Designing a nanobody against a PepSY domain-containing protein

The target is a PepSY domain-containing protein from Rhodobacterales, possibly a single domain of it: MTDQNPPDDPAPLVTRDESGFTVDATLIAQGLDLPLHAIARAMSTGAITTRHERGEGEDEGRFRLNFLYRGRTFRLTVDGEGRIISQARFGAAPE

The starting nanobody, numbered sequentially rather than by an antibody scheme, is: QVQLQESGGGSVQAGGSLKLSCAASGRTFGIYAMGWFRQAPGQDREFVATIDREGDAYYADSVKGRFTISRDNAKNTGYLQMNSLKPEDTAVYYCAAAARLGGGLLLVIHYWGQGTQVTVSS

Predicted complex (target, then binder):
């Protein structure tokens, strides 16, 4: 990949290894429109839940990682190495 | 607004041992799982181990039986005891504050440490 920034570009926000997917919380915070500091508490209390889906057929090798918060969904579609194919948001943000 | 500071890295001969520490700021450490990752030159960052809030530990196959993760919630500090070190363990080791979700298939990283170098010579 061409270097567009200083050396030692940051690690990817989603990666995959033998144990599953690793996702940076900043991506989830942006996707759910929440402050980063609120993500950990919301996950620990179950206010944020997750659902993941494996692609089949033409979507073989792709995965959806869904993060749900109070009627809002942030969906990441990734390949088998964790590279982000698309992002989507569903639902309304209450305040 | 959690800051993580690693310590304990250094150089050691193959077969040796090192113990890494990760000090977390504030009382928020108690709501996180704590993890260790590593990155060797030219390779992707690799999961090493996690320990959840209750003390349950999970390891990469490459380190099982040689590494032990632990935590002291009163001190807001996590540890990685590394025994029987091999040259292949040479890497920058990163502490992470994390949450494990999705039945263990999803690890969410909230904060990363700065990294500490571990060098194992043959």

All structures and outcomes here are computed predictions, not measurements, and real binding may differ.

Problem: H110, in the binder's CDR3 loop, rests against target residues A25, I39 and A40. Is H110L predicted to weaken or strengthen the binder's grip?

Solution: It strengthens the predicted grip, and this variant becomes the reference, the design on which further mutations are made. L110 touches target A40, while binder A99, G102 and L105 gain contacts with target M43, T50 and F21, respectively. Leucine probably suits this nonpolar patch better than histidine does.

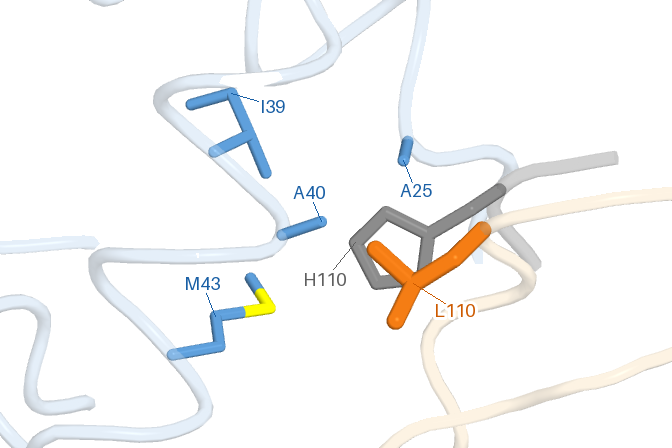
H110L beside target A25, I39, A40 and M43, with the old side chain gray, the new one orange and target residues blue. Throughout, dashed lines are the polar contacts of just the one model drawn; the text goes by what most predictions agree on, which may be fewer bonds.

Problem: Binder V108 nestles among target A25, I28 and M43. Is modelled binding weaker or stronger with V108R?

Solution: Much weaker, so valine stays. The variant has no reliable placement on the target, probably because a long, charged arginine cannot fit this hydrophobic site.

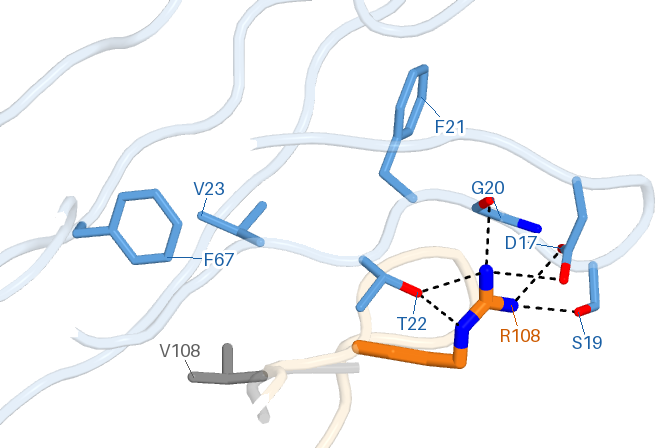
V108R, shown with target F21, T22, V23 and F67.

Problem: Binder L101 touches target M43 and T50, the backbone of L107 hydrogen-bonds to target F21 and V23, and V108 meets target A25, I28 and M43. What is the expected outcome of L101F+L107W+V108R?

Solution: Probably greatly diminished binding, and none of the mutations is kept. No dependable bound arrangement emerges. V108R does similar damage alone, so the other two cannot be judged.

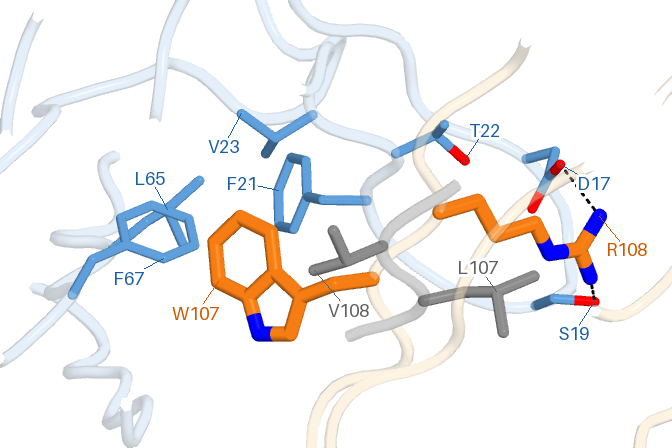
V108R and L107W, shown with target F21, T22, V23 and L65.

Problem: Binder I109 leans on target T22 and pairs its backbone with target V23 and A25. Does I109V loosen or tighten the predicted grip?

Solution: Neither, it is essentially unchanged, and the reference stands. V109 loses the T22 contact but keeps the backbone hydrogen bonds, which suggests that they matter more than isoleucine's extra carbon.

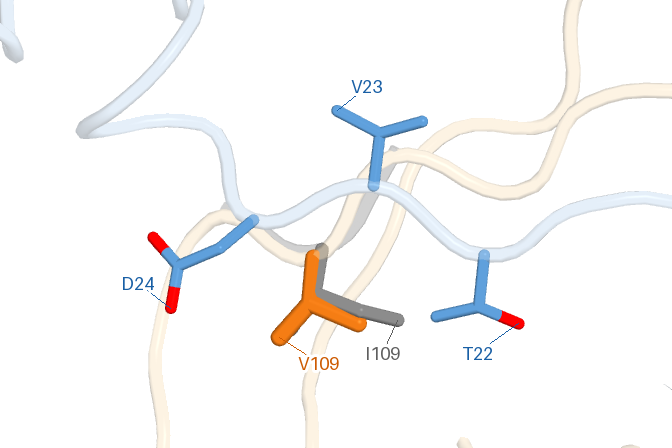
I109V beside target T22, V23 and D24.

Problem: The backbone of binder G102 hydrogen-bonds to target T50. Weaker or stronger: predicted binding with G102H?

Solution: Weaker, so glycine stays. H102 lies against target H52, but the T50 bond disappears, as do the contacts of binder F37 with target T22 and of the binder's L105 side chain with target F21. The new contact apparently does not repay these losses.

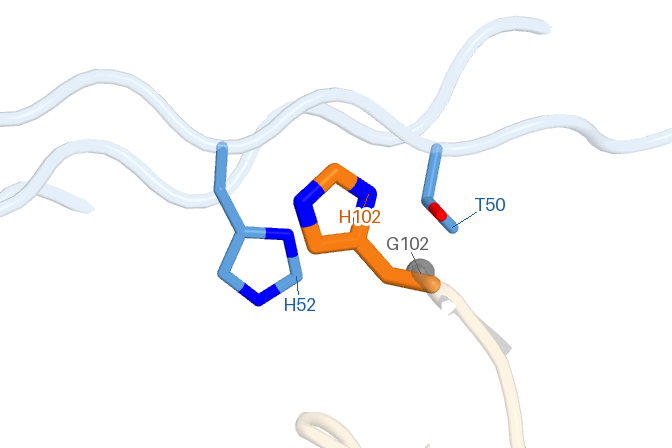
G102H beside target T50 and H52.

Problem: Binder L106 sits among target F21, V23, T50 and F67. What is L106E expected to do to binding?

Solution: Probably diminish it sharply, so leucine stays. The binder shifts, E106 hydrogen-bonds to target H52 and touches target L65, and binder G102 loses its bond to T50. The likely cost is placing a charge in a largely hydrophobic pocket.

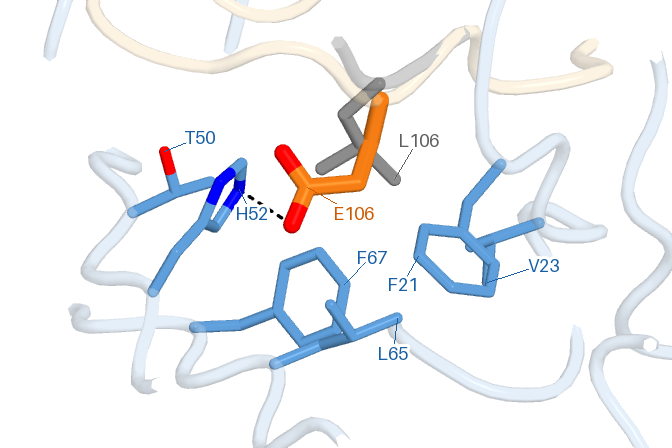
L106E among target F21, V23, T50, H52, L65 and F67.

Problem: Binder L101 touches target M43 and T50, L106 occupies the pocket by target F67, and L110 meets target A40. Would L101M+L106D+L110G weaken or strengthen the modelled grip?

Solution: It weakens the modelled grip greatly, and the variant is dropped. Its position is too uncertain to read contacts from. Losing hydrophobic packing at several sites is a plausible cause, but no single mutation can be blamed.

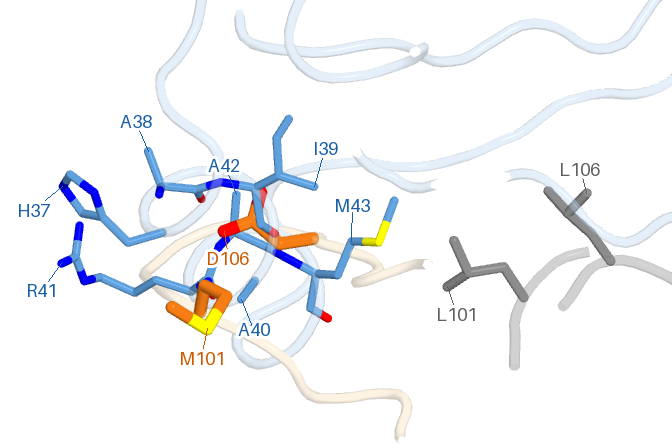
L106D and L101M, with the variant laid onto the reference's pose and target I39, A40 and M43 drawn.

Problem: Binder A99 touches target M43. Is computed binding weaker or stronger with A99F?

Solution: Stronger, and the reference now carries H110L+A99F. F99 spreads across target A40, M43 and S44, while binder L110 reaches target L36 and binder L106 trades target V23 for L65. The ring probably covers helix surface that alanine leaves bare.

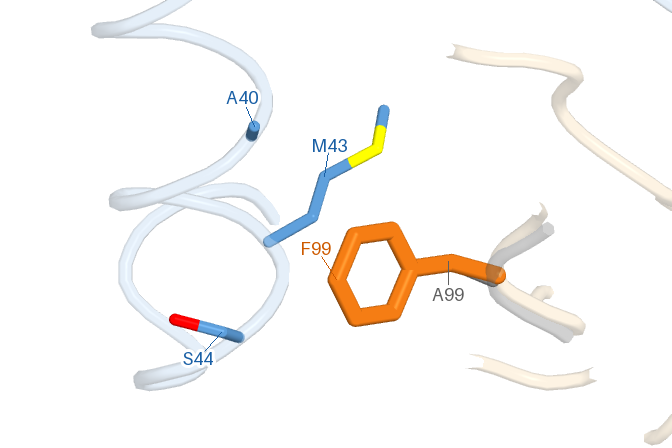
A99F beside target A40, M43 and S44.

Problem: Binder L105 pairs its backbone with target F21 and rests its side chain on target H52. What is the expected outcome of L105V?

Solution: Probably unchanged binding, so the reference stands. V105 makes the same contacts, suggesting that a smaller hydrophobic side chain suffices.

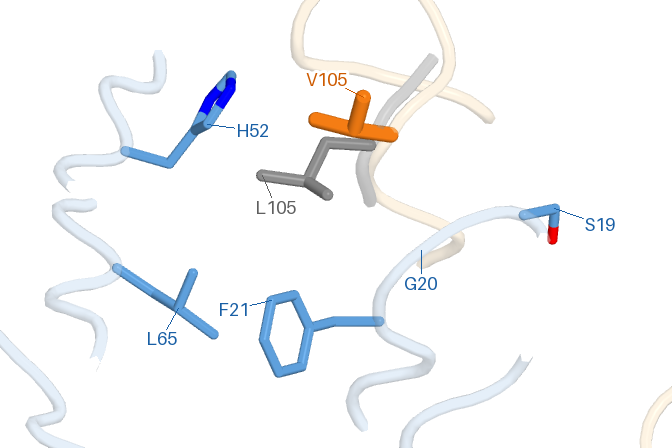
L105V beside target F21 and H52.

Problem: Binder I31, in CDR1, grazes target S44, L101 touches target M43 and T50, and L106 contacts target T50, L65 and F67. Does I31L+L101K+L106Y weaken or strengthen the predicted grip?

Solution: It weakens it, and the variant is set aside. L31 makes no lasting contact. K101 and Y106 keep the old contacts and add hydrogen bonds to the target backbone, K101 at M43 and Y106 at R51 and H52, while binder L110 loses target L36. Burying polar groups may cost more than these bonds return, though the three effects cannot be separated.

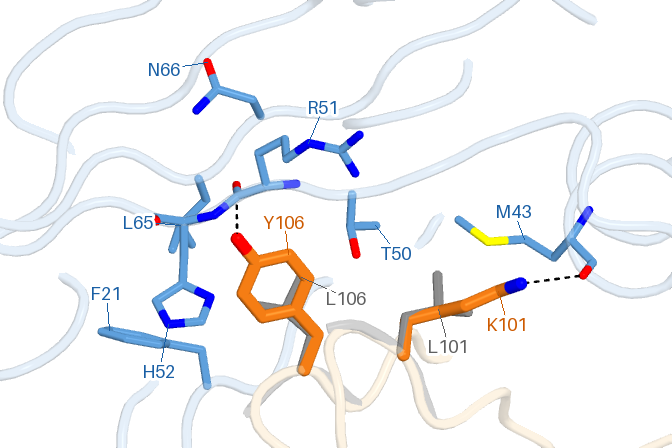
L106Y and L101K among target M43, T50, R51, H52 and L65.

Problem: Binder L107 pairs its backbone with target F21 and V23. Weaker or stronger: modelled binding with L107Y?

Solution: Weaker, so leucine stays. The pairing survives, but binder G102 loses its bond to target T50, L105 leaves target H52, and L106 exchanges target L65 for V23 and H52. The bulky ring may unsettle the neighbouring loop.

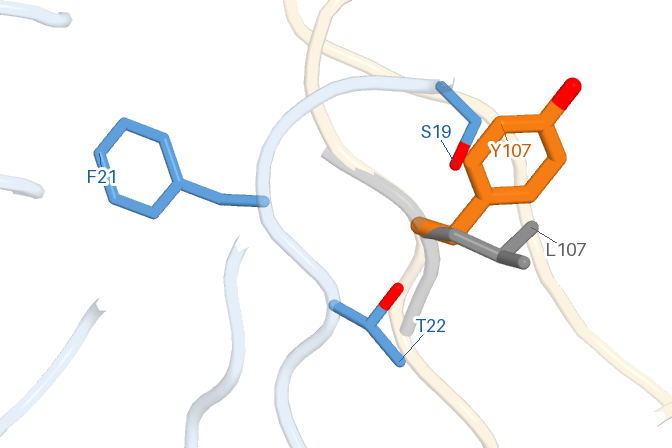
L107Y beside target S19, F21 and T22.

Problem: Binder I109 touches target T22 and forms backbone hydrogen bonds with target V23 and A25. What binding outcome is expected from I109P?

Solution: Probably diminished binding, and the mutation is dropped. P109 still touches T22, but the backbone bonds vanish. Proline lacks an amide hydrogen and constrains the chain, which likely breaks the strand pairing.

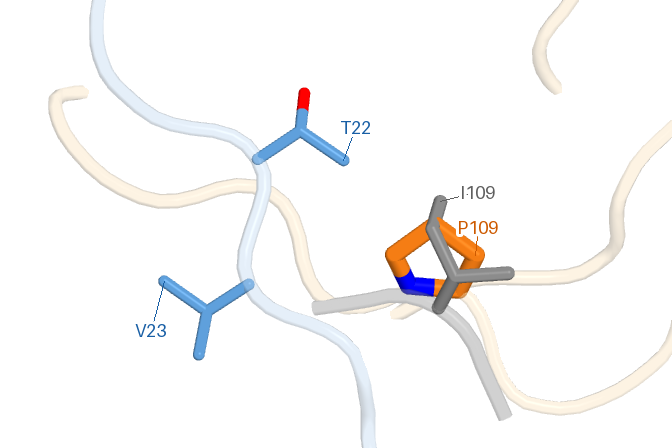
I109P beside target T22 and V23.

Problem: Binder G102 still bonds through its backbone to target T50. With F99 now present, does G102H loosen or tighten the predicted grip?

Solution: Neither, it is about the same, and glycine stays. This time H102 hydrogen-bonds to T50 as well as touching target H52, although binder L101 loses target M43. Keeping a bond to T50 may explain why the same mutation is tolerated in this background.

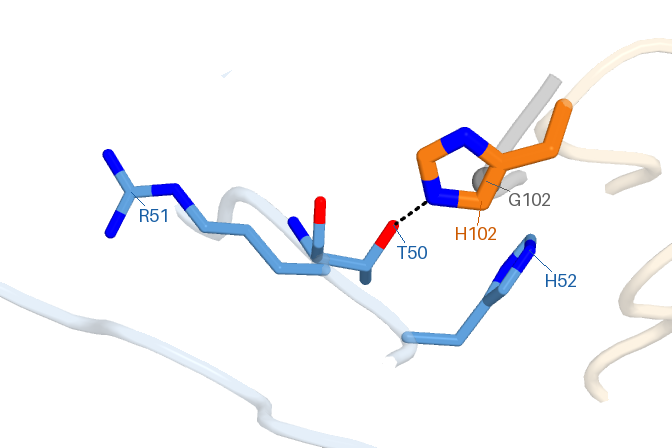
G102H beside target T50, R51 and H52.

Problem: Binder L105 lies against target H52, its backbone paired with target F21. Is predicted binding weaker or stronger with L105Y?

Solution: Neither, and the reference stands. Y105 preserves both interactions, though binder G102 loses its bond to target T50. This position seems to accept side chains of quite different sizes.

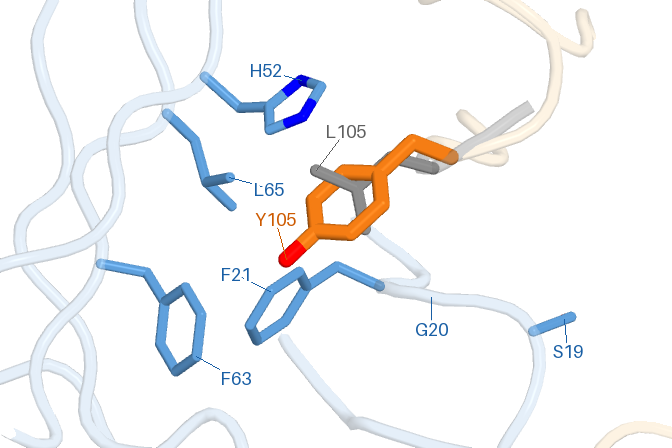
L105Y beside target F21, H52, F63 and L65.

Problem: Binder I31 only brushes target S44. What is the expected outcome of I31Y?

Solution: Probably diminished binding, so isoleucine stays. Y31 makes equally faint contact, which does not explain the decline. Binder R27 now lies near target R41, however, and repulsion between their positive charges may contribute.

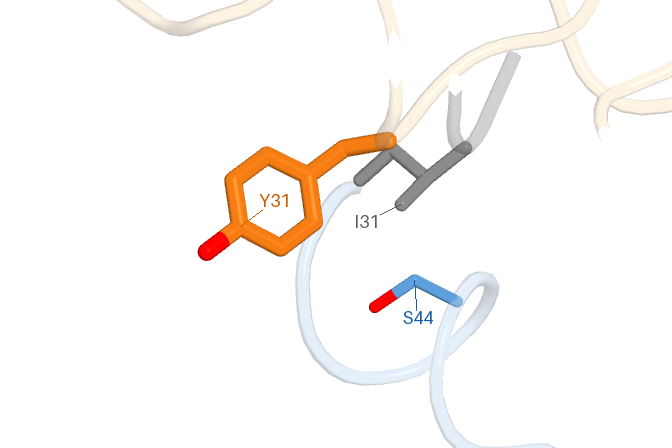
I31Y beside target S44.

Problem: Binder L101 rests on target M43 and T50. Does L101T weaken or strengthen the computed grip?

Solution: Neither, it is essentially unchanged, and leucine is retained. T101 gives up M43 but touches and hydrogen-bonds to T50, perhaps offsetting the lost packing.

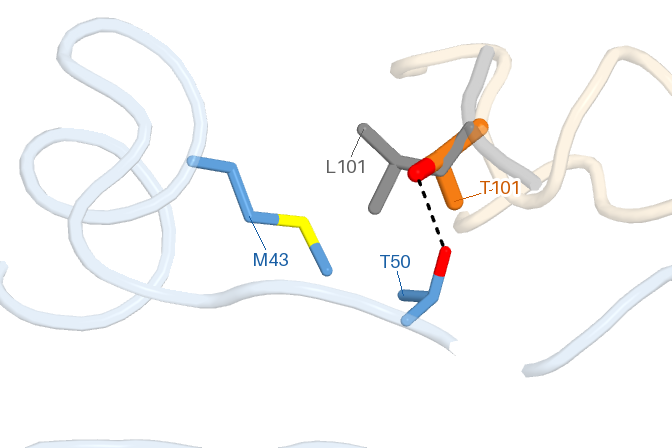
L101T beside target M43 and T50.

Problem: Binder L106 contacts target T50, L65 and F67. Weaker or stronger: predicted binding with L106D alone?

Solution: Weaker, and the mutation is dropped. D106 leaves those partners to hydrogen-bond with target H52 and the backbone of target F21, while binder L105 loses its own pairing with F21. Like glutamate, aspartate seems to favor polar partners over the pocket, disturbing the loop.

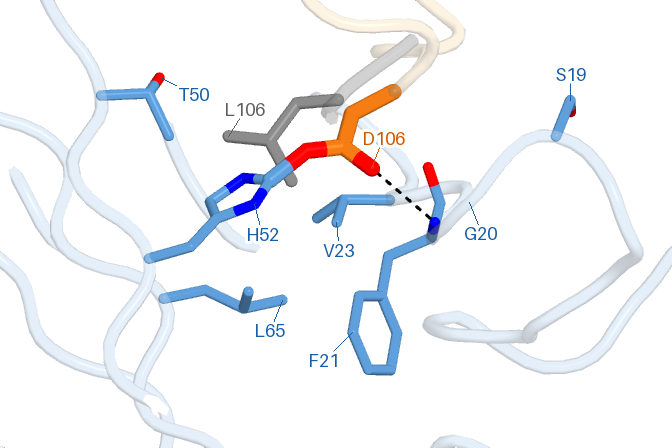
L106D among target F21, T50, H52 and L65.

Problem: Binder G102 bonds to target T50, L106 touches target T50, L65 and F67, and I109 meets target T22 while pairing with V23 and A25. What is expected from G102E+L106I+I109V?

Solution: Probably improved binding, and all three mutations join the reference. E102 hydrogen-bonds to target T50 and H52, I106 touches target L65, and V109 keeps the backbone pairing. Binder I31 and Y32 also settle against target S44 and A40. The glutamate's bonds are a plausible source of the gain, but only I109V is tested alone, with little effect in an earlier reference, so the credit belongs to the set.

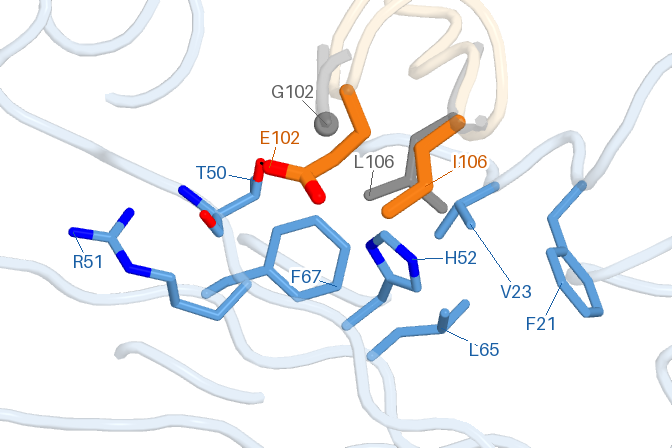
L106I and G102E among target T50, H52, L65 and F67.

Problem: Binder L105 now rests on both target F21 and H52, its backbone still paired with F21. Does L105S weaken or strengthen the predicted grip?

Solution: It weakens it, so leucine stays. S105 keeps the backbone pairing but loses both side-chain contacts, and binder I31 slips from target S44. Unlike valine and tyrosine, serine probably offers too little nonpolar surface.

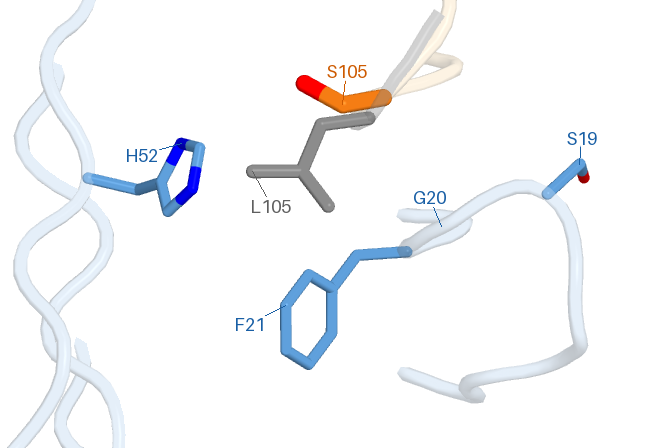
L105S beside target S19, G20, F21 and H52.

The best design overall carries A99F+G102E+L106I+I109V+H110L and is predicted to bind far better than the start, with a confidently modelled interface: QVQLQESGGGSVQAGGSLKLSCAASGRTFGIYAMGWFRQAPGQDREFVATIDREGDAYYADSVKGRFTISRDNAKNTGYLQMNSLKPEDTAVYYCAAAFRLEGGLILVVLYWGQGTQVTVSS

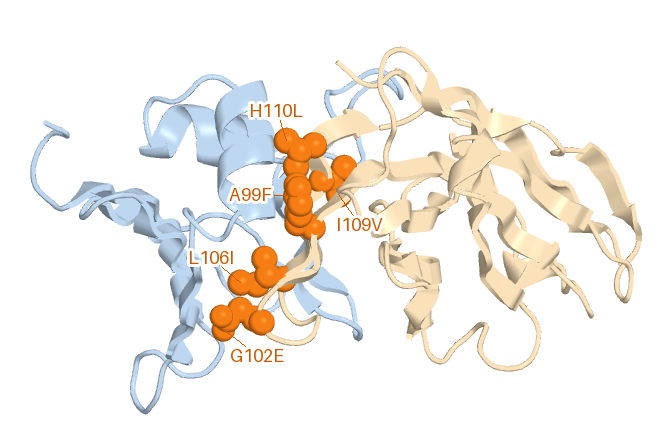
The whole final complex, with the target pale blue, the binder pale orange and side chains that differ from the start as orange spheres.

Against this target, the predictions favor a CDR3 that pairs like a strand with target F21, V23 and A25 through the backbone of binder positions 105, 107 and 109. Position 105 accepts leucine, valine or tyrosine against target H52, position 107 does better with leucine than tyrosine, and position 109 takes isoleucine or valine.

Around that strand, they favor hydrophobic binder side chains: valine at 108 against target A25, I28 and M43, leucine or isoleucine at 106 near target L65, and phenylalanine at 99 and leucine at 110 on the helical surface from target L36 to S44. Polar groups fit near target T50 and H52, where threonine at binder position 101 is tolerated and glutamate at 102 is part of the best combination.

In the binder, the predictions disfavor arginine at 108, acidic residues at 106, proline at 109, serine at 105 and tyrosine at 31. New hydrogen bonds appear to be a poor trade when they cost the hydrophobic pocket or the backbone pairing.